# Antibody Fv variants against TonB

The target is the energy transducer TonB from Hymenobacter, possibly a single domain of it.

Target sequence: MRPHFTGGDAALISYMTKNMHYPDGARQLKVTGKVYIRFILSAAGRITDASVVRGPGGGLNEEALRLVWLMPPWQPGYQRGQAVRVVCTMPIEFQL

Starting Fv, numbered sequentially along each chain: VH: EVQLVESGGGLVQPGGSLRLSCAASGFTFSDKEMSWVRQAPGKGLEWVSVISLDGNTKYADSVKGRFTISRHNSKNTLYLQMNSLRAEDTAVYYCARGLIFFDVWGQGTTVTVSS VL: DIVMTQSPSFLSASVGDRVTITCRASQGIGSIAAWYQQKPGKAPKLLIYANDRLQSGVPSRFSGSGSGTEFTLTISSLQPEDFATYYCQQYDTDYGTTFGQGTKLEIK

Here is the predicted structure of the unmutated complex.
């Protein structure tokens, strides 16, 4: 069973809307796009590692990383009825 | 075992230059943001610079224009080129893994800027 | 410029005491914080990350809280090995990384 953000996609959108801060430098230079973050969810659903796979730069990569680290615990992944550690990759989109 | 080892510190005159190195082992170096953090004698910690995976760099205002952070991923090595050194740059310089927070630290290398 | 101010700058306490250190950023909206312990002659050690998350291998008597511009480190029952200097650190989207000035904790 795959992990998911607690409350599903609607809660994830709400989290992003509430917590995202478009970096001033990126806004001024009109840098936009998707940042791809690879992260590890523990068996407790907590983010324990996170790194940028790719992104447009300009400060967006760092903001995406901050957003992932601040996430509340996810619903963990399950294998054979047991919560397991899972490696995930997620796009975080920045639009002006 | 994750390890960071700094080298290249020493005594240098004001206006001089010095290049610090940090050898990383025990993790996939190319997957991590890397920072330099310094500590002047008897003082607190001061973040100096970070290099992101895409080569994006940021610097503290106190070193901007004088210091250059770089990395060589195939050698598992982080660098700090320090130019136009000043007495206030005197510190222990730590290599640290991370950008948002620093989960691995080296033991530091000492830079003394003195005439 | 961001200034991170720790309170208190110096603290003397007894084994078993509950200790609280507060850190306030002068500015910052998109902040995330961490706490470090540093013993004399040693590199800092991460204790708390992402405001309130305990780093692996750190004793559960350490805890963190706060958000925005105010953050707190608590040691629930002080132990002799907790003699150290403690630093808060924030990352802010626009201002980058800033450390507090440090809190020196001495055990009576």
């Amino acid at each position: 069973m795959r992990p998911h953000f607690t409350g599903g996609d609607a809660a994830l959108i709400s989290y992003m809307t509430k917590n995202m801060h478009y970096p001033d430098g990126a806004r001024q230079l009109k840098v936009t796009g998707k940042v791809y973050i690879r992260f590890i969810l523990s068996a407790a659903g907590r983010i324990t590692d996170a790194s940028v796979v790719r992104g447009p730069g300009g400060g967006l990569n760092e903001e995406a990383l901050r957003l992932v680290w601040l996430m509340p615990p996810w619903q963990p992944g399950y294998q054979r009825g047991q919560a397991v550690r899972v490696v995930c990759t997620m796009p975080i989109e920045f639009q002006l | 075992e994750v390890q960071l080892v700094e080298s290249g510190g020493g005594l240098v005159q004001p206006g001089g230059s010095l290049r610090l190195s940090c050898a990383a082992s025990g993790f996939t170096f190319s997957d991590k943001e890397m920072s330099w953090v310094r500590q002047a004698p008897g003082k607190g910690l001061e973040w100096v610079s970070v290099i992101s995976l895409d080569g994006n760099t940021k610097y503290a205002d106190s070193v901007k224009g004088r210091f250059t952070i770089s990395r060589h991923n195939s050698k598992n090595t982080l660098y700090l080129q320090m130019n136009s050194l000043r007495a206030e740059d005197t510190a222990v310089y730590y290599c640290a893994r991370g950008l948002i927070f620093f989960d691995v630290w080296g033991q530091g290398t000492t830079v003394t800027v003195s005439s | 410029d961001i200034v991170m101010t720790q309170s208190p700058s110096f603290l003397s306490a007894s084994v078993g005491d509950r200790v609280t250190i507060t850190c306030r950023a002068s500015q910052g909206i998109g902040s995330i914080a961490a706490w470090y312990q540093q013993k004399p002659g040693k590199a800092p050690k991460l204790l708390i990350y992402a405001n309130d998350r305990l780093q692996s291998g750190v004793p559960s008597r350490f805890s963190g809280s706060g958000s925005g511009t105010e953050f707190t480190l608590t040691i629930s029952s002080l132990q002799p090995e907790d003699f150290a200097t403690y630093y808060c650190q924030q990352y802010d989207t626009d201002y980058g990384t800033t450390f507090g000035q440090g809190t020196k904790l001495e055990i009576k």

All structures and binding changes are computed by a model that scores predicted interfaces; none is measured.

## 1. Heavy-chain F101L + light-chain Y49P

This variant is predicted to be harmless but no better, so the starting design remains the current lead. Both smaller side chains still rest against target W69, suggesting that these contacts do not require aromatic rings.

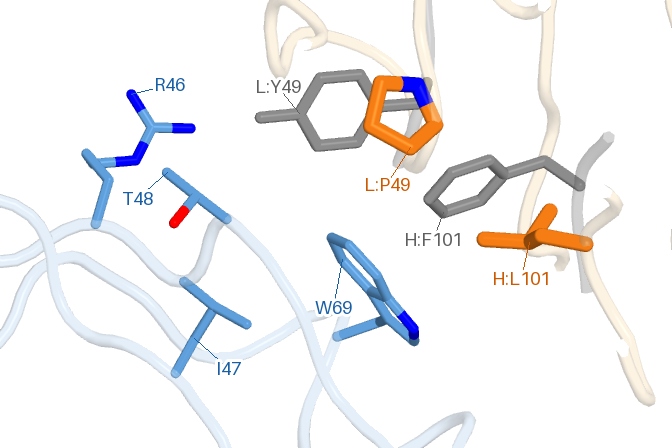
Light-chain Y49P and heavy-chain F101L near target W69, with old side chains gray, new ones orange and target residues blue. Throughout, dashed lines are the polar contacts of just the one model drawn; some don't hold up in repeat predictions, and the text doesn't count them.

## 2. Heavy-chain L53F + D54N + light-chain Y91R

The modelled interface deteriorates. Heavy-chain F53 adds target V53 to its V52 contact, but N54 loses the hydrogen bond to target N61. Light-chain R91 trades packing on target R66 for a salt bridge with E62, which apparently does not compensate.

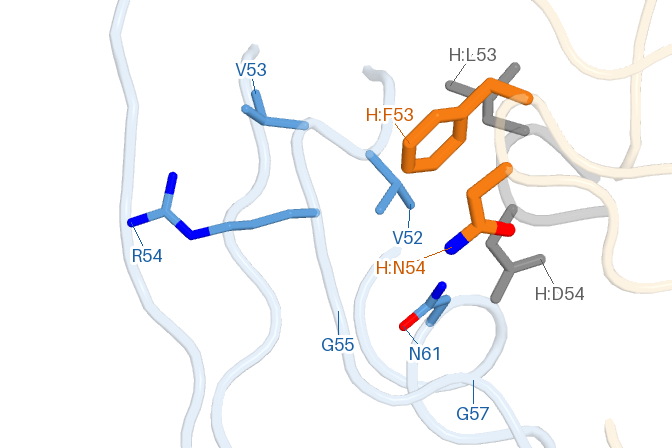
Heavy-chain L53F and D54N beside target V52, V53 and N61.

## 3. Heavy-chain N56S + F101P + light-chain R53H

The variant is far inferior by the score and cannot be placed reliably. Originally, heavy-chain N56 has no stable contact, F101 lies against target W69, and light-chain R53 hydrogen-bonds to the target M71 backbone. Proline may distort CDR-H3, and histidine may fall short of M71.

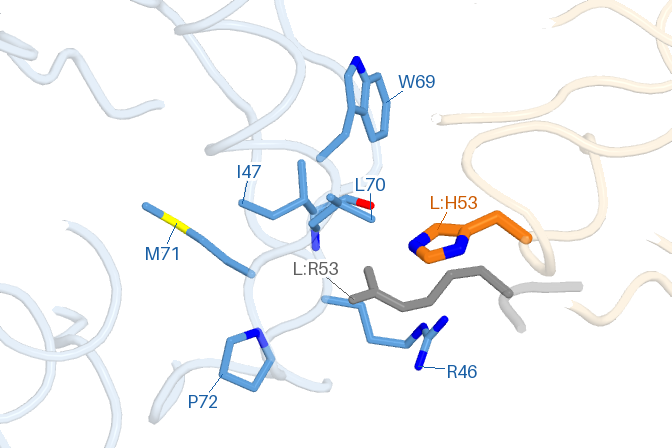
Light-chain R53H with target R46, W69 and M71.

## 4. Heavy-chain E33F + light-chain A50N + D94N

These swaps are predicted to be very harmful, leaving the binding mode uncertain. Two enlarge residues that only graze the target. The third alters light-chain D94, which hydrogen-bonds to target H21 and the D24 backbone; asparagine could accept those bonds more weakly.

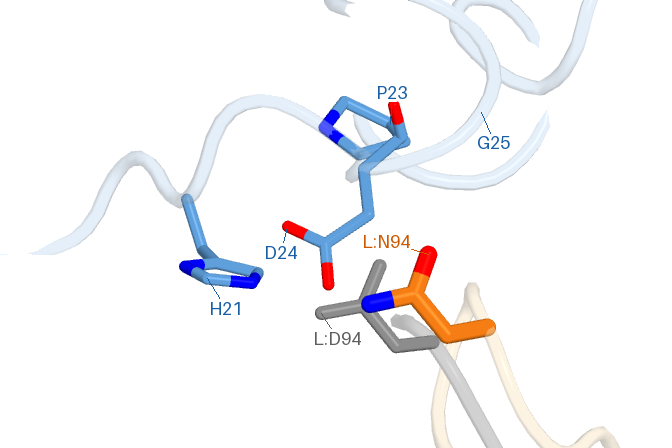
Light-chain D94N, overlaid on the current lead's pose, near target H21 and D24.

## 5. Heavy-chain L53S + I100L + light-chain G30K

The modelled interface improves, and this variant becomes the current lead. Light-chain K30 reaches where glycine cannot, packing against target H21 and hydrogen-bonding to the K18 backbone. Heavy-chain L100 keeps isoleucine's contacts with target L65, R66 and W69, while S53 largely releases V52. The lysine is a plausible, though unisolated, source of the gain.

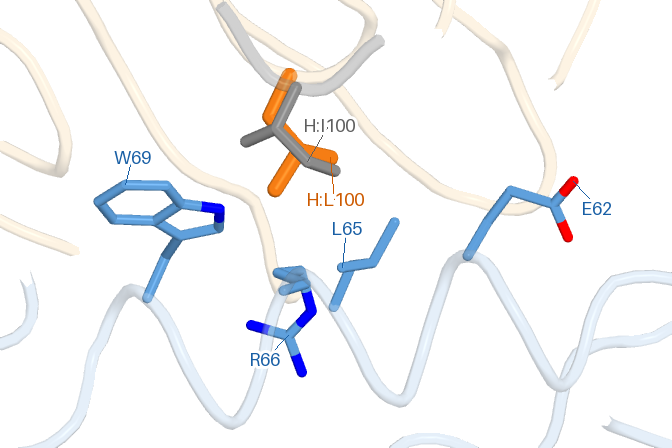
Heavy-chain I100L against target L65, R66 and W69.

## 6. Light-chain R53Y + D94H

By the score, this pair is inferior. Both swaps remove a like-charge pairing, with target R46 and D24 respectively. However, light-chain Y53 keeps only the M71 bond of arginine's hydrogen bonds to the target W69 and M71 backbones, and H94 bonds to target D24 but loses H21. Those bonds may matter more than the repulsion.

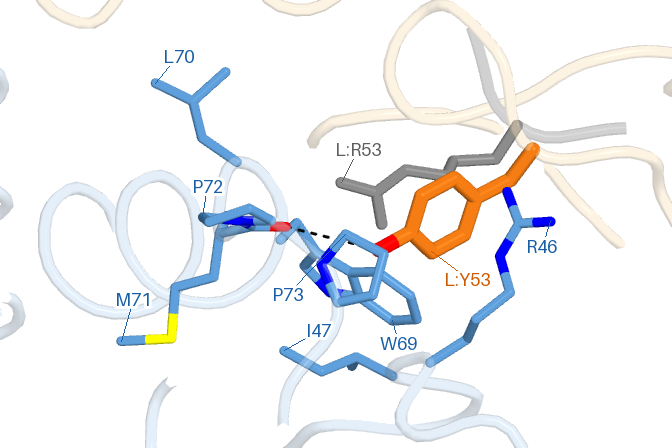
Light-chain R53Y among target R46, I47 and M71.

## 7. Light-chain I32M + D94L

The modelled interface deteriorates sharply, and no dependable pose emerges. Leucine cannot reproduce the side-chain hydrogen bonding of light-chain D94, and flexible methionine may fit target R66 and L70 less snugly than isoleucine.

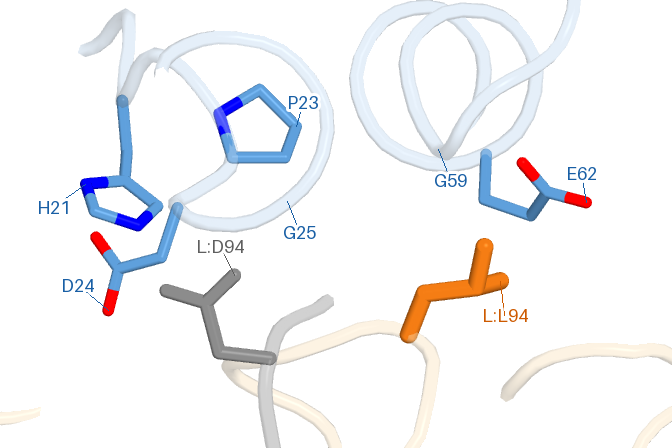
Light-chain D94L, overlaid on the current lead's pose, near target H21 and D24.

## 8. Heavy-chain F101I + light-chain I32V

Though both swaps stay hydrophobic, the pair is predicted to be very harmful, with no reliable placement. Heavy-chain F101 covers target W69, and light-chain I32 covers R66 and L70. Shrinking both may leave this helix face underpacked.

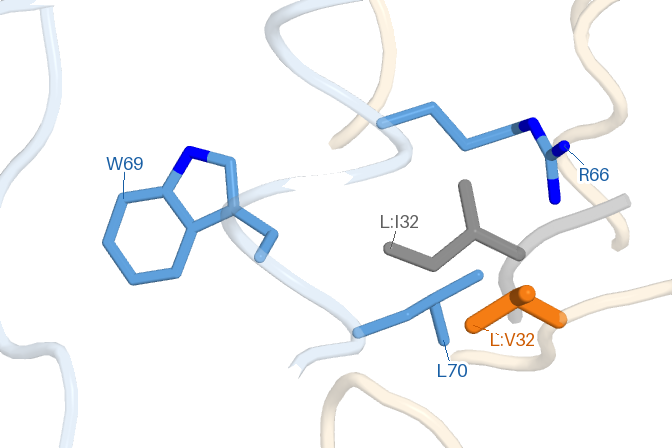
Light-chain I32V, overlaid on the current lead's pose, facing target R66, W69 and L70.

## 9. Heavy-chain L99F + light-chain T93V

This variant is superior by the score and takes over as the current lead. Heavy-chain F99 offers target E62 a broader surface than leucine, and L100 now touches E62 too. Light-chain V93 gives up threonine's hydrogen bond to target E63 but packs against P23 and E63. Nonpolar contact with the glutamates' carbon chains seems to suit this patch.

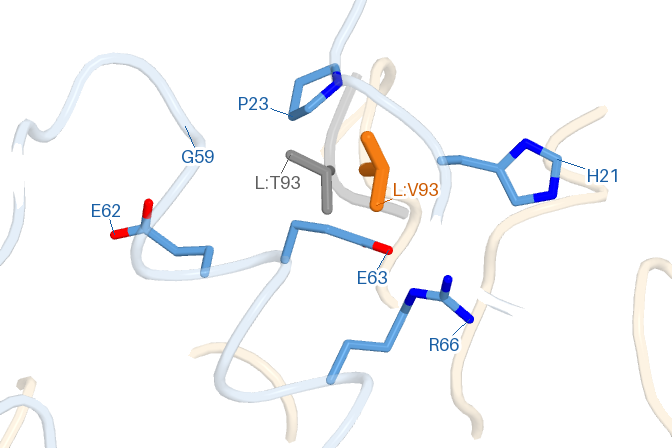
Light-chain T93V beside target P23, G59 and E63.

## 10. Heavy-chain L100I + light-chain K30Y

The combination is predicted to be harmful. Heavy-chain I100 retains target L65 but loses E62 and R66, suggesting that leucine's branching fits better in this background. Light-chain Y30 keeps target H21 and adds R66, without rescuing the variant.

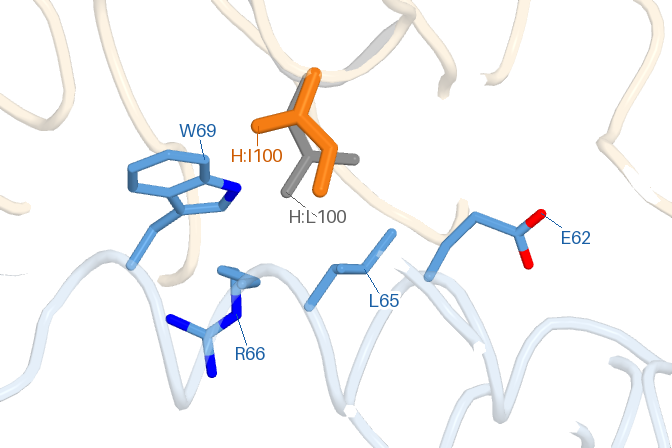
Heavy-chain L100I with target E62, L65 and R66.

## 11. Heavy-chain K32Y + light-chain Y91S

The modelled interface deteriorates greatly. Heavy-chain Y32 only brushes target D49, where lysine forms a salt bridge, and light-chain S91 loses tyrosine's marginal contact with target E62. Both the missing charge pair and a possible cavity could contribute.

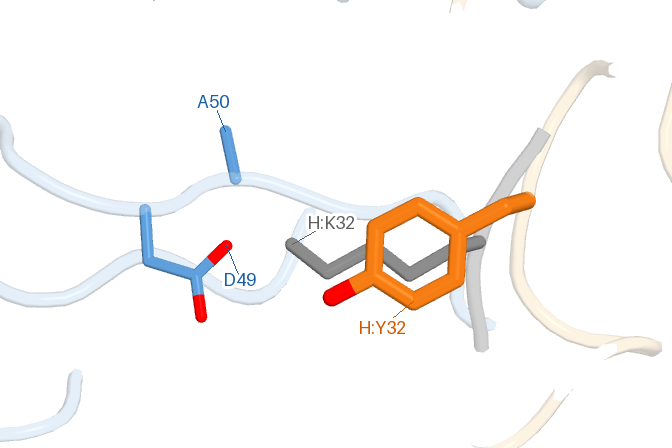
Heavy-chain K32Y opposite target D49.

## 12. Light-chain I29S + S31N

The score is essentially unchanged, and the current lead stands. Light-chain position 29 has no persistent target contact with either residue. Light-chain N31 hydrogen-bonds to target R66 through its backbone, which needs no particular side chain.

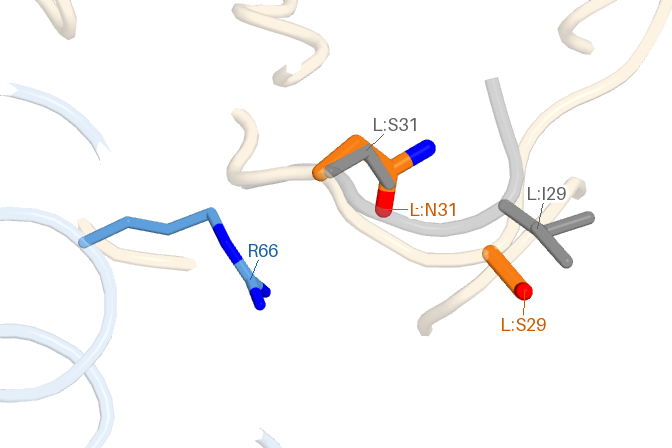
Light-chain S31N and I29S near target R66.

## 13. Heavy-chain S52Y + light-chain Y91W

These swaps are predicted to be helpful and are carried forward in the current lead. Both original residues only skim target E62. Heavy-chain Y52 now packs against it, and light-chain W91 spans E62 and R66. Heavy-chain F99 also gains target L65, and L100 trades E62 for W69. The larger rings probably fill spare space along the helix.

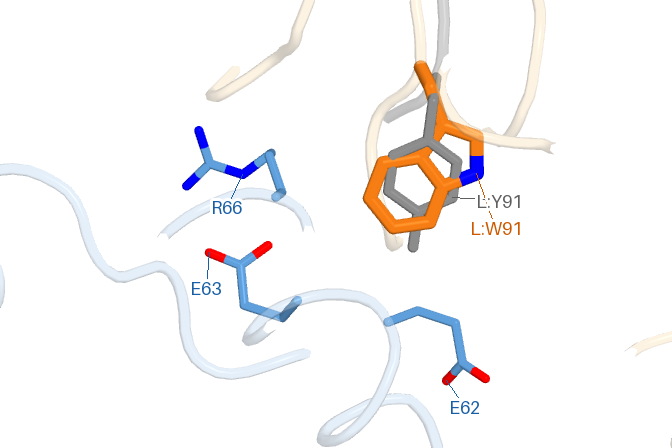
Light-chain Y91W against target E62, E63 and R66.

## 14. Heavy-chain Y52F + L100A + light-chain R53D

The variant is far inferior by the score. Heavy-chain F52 still meets target E62, but A100 loses L65, R66 and W69. Light-chain D53 gains a salt bridge with target R46 and forfeits the M71 backbone bond. The lost packing and hydrogen bond likely outweigh the charge match.

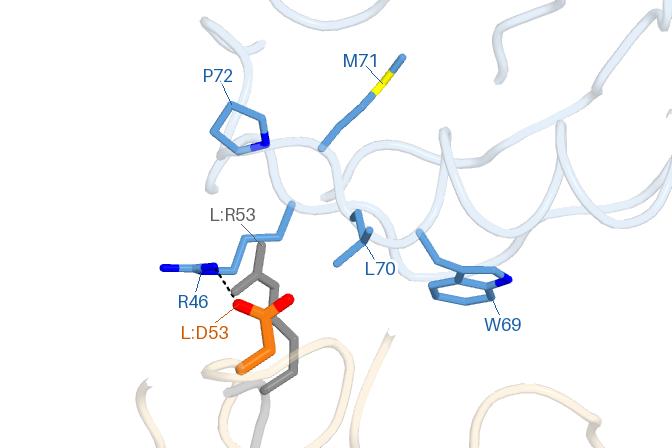
Light-chain R53D near target R46 and M71.

## 15. Light-chain I32V + R53W + D94E

The modelled interface deteriorates. Light-chain V32 still touches target R66 and L70, and E94 preserves the hydrogen bonds to target H21 and D24. Light-chain W53 lies against target R46 and P73 but loses the M71 bond, one possible cause.

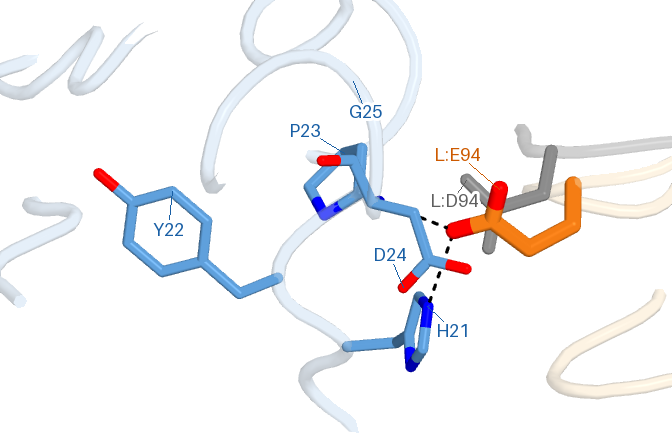
Light-chain D94E beside target H21 and D24.

## Final design and target preferences

Variant 13 is the best overall and far superior to the start by the score, with a confidently predicted interface. It carries heavy-chain S52Y + L53S + L99F + I100L and light-chain G30K + Y91W + T93V.

Final Fv: VH: EVQLVESGGGLVQPGGSLRLSCAASGFTFSDKEMSWVRQAPGKGLEWVSVIYSDGNTKYADSVKGRFTISRHNSKNTLYLQMNSLRAEDTAVYYCARGFLFFDVWGQGTTVTVSS VL: DIVMTQSPSFLSASVGDRVTITCRASQGIKSIAAWYQQKPGKAPKLLIYANDRLQSGVPSRFSGSGSGTEFTLTISSLQPEDFATYYCQQWDVDYGTTFGQGTKLEIK

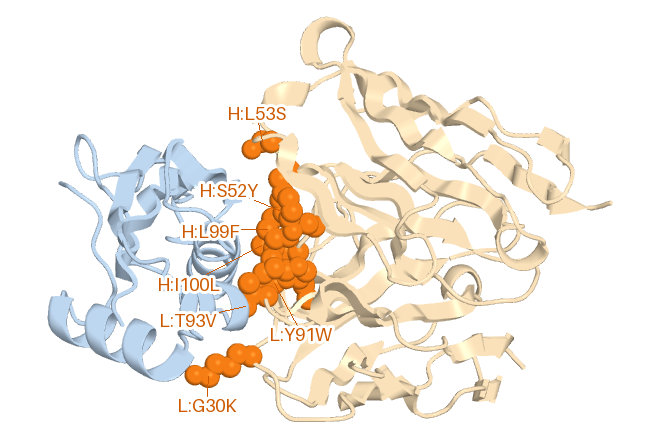
The final complex, target pale blue and binder pale orange, with side chains that differ from the start as orange spheres.

The predictions favor broad packing over the target helix face formed by E62, L65, R66, W69 and L70. This comes from aromatic rings at heavy-chain 52 and 99 and light-chain 91, leucine at heavy-chain 100, phenylalanine or possibly leucine at heavy-chain 101, and isoleucine at light-chain 32. Nearby, valine at light-chain 93 suits target P23.

Around this core, they favor polar anchors: heavy-chain K32 for target D49, light-chain K30 for the target K18 and M20 backbones, light-chain R53 for the target M71 backbone, and light-chain D94 for target H21 and D24.

They disfavor stripping core side chains down to alanine or serine, and replacing light-chain R53 or D94 merely to relieve like charges; every variant altering either is inferior by the score. Because all swaps come in combinations, these single-position preferences remain inferences.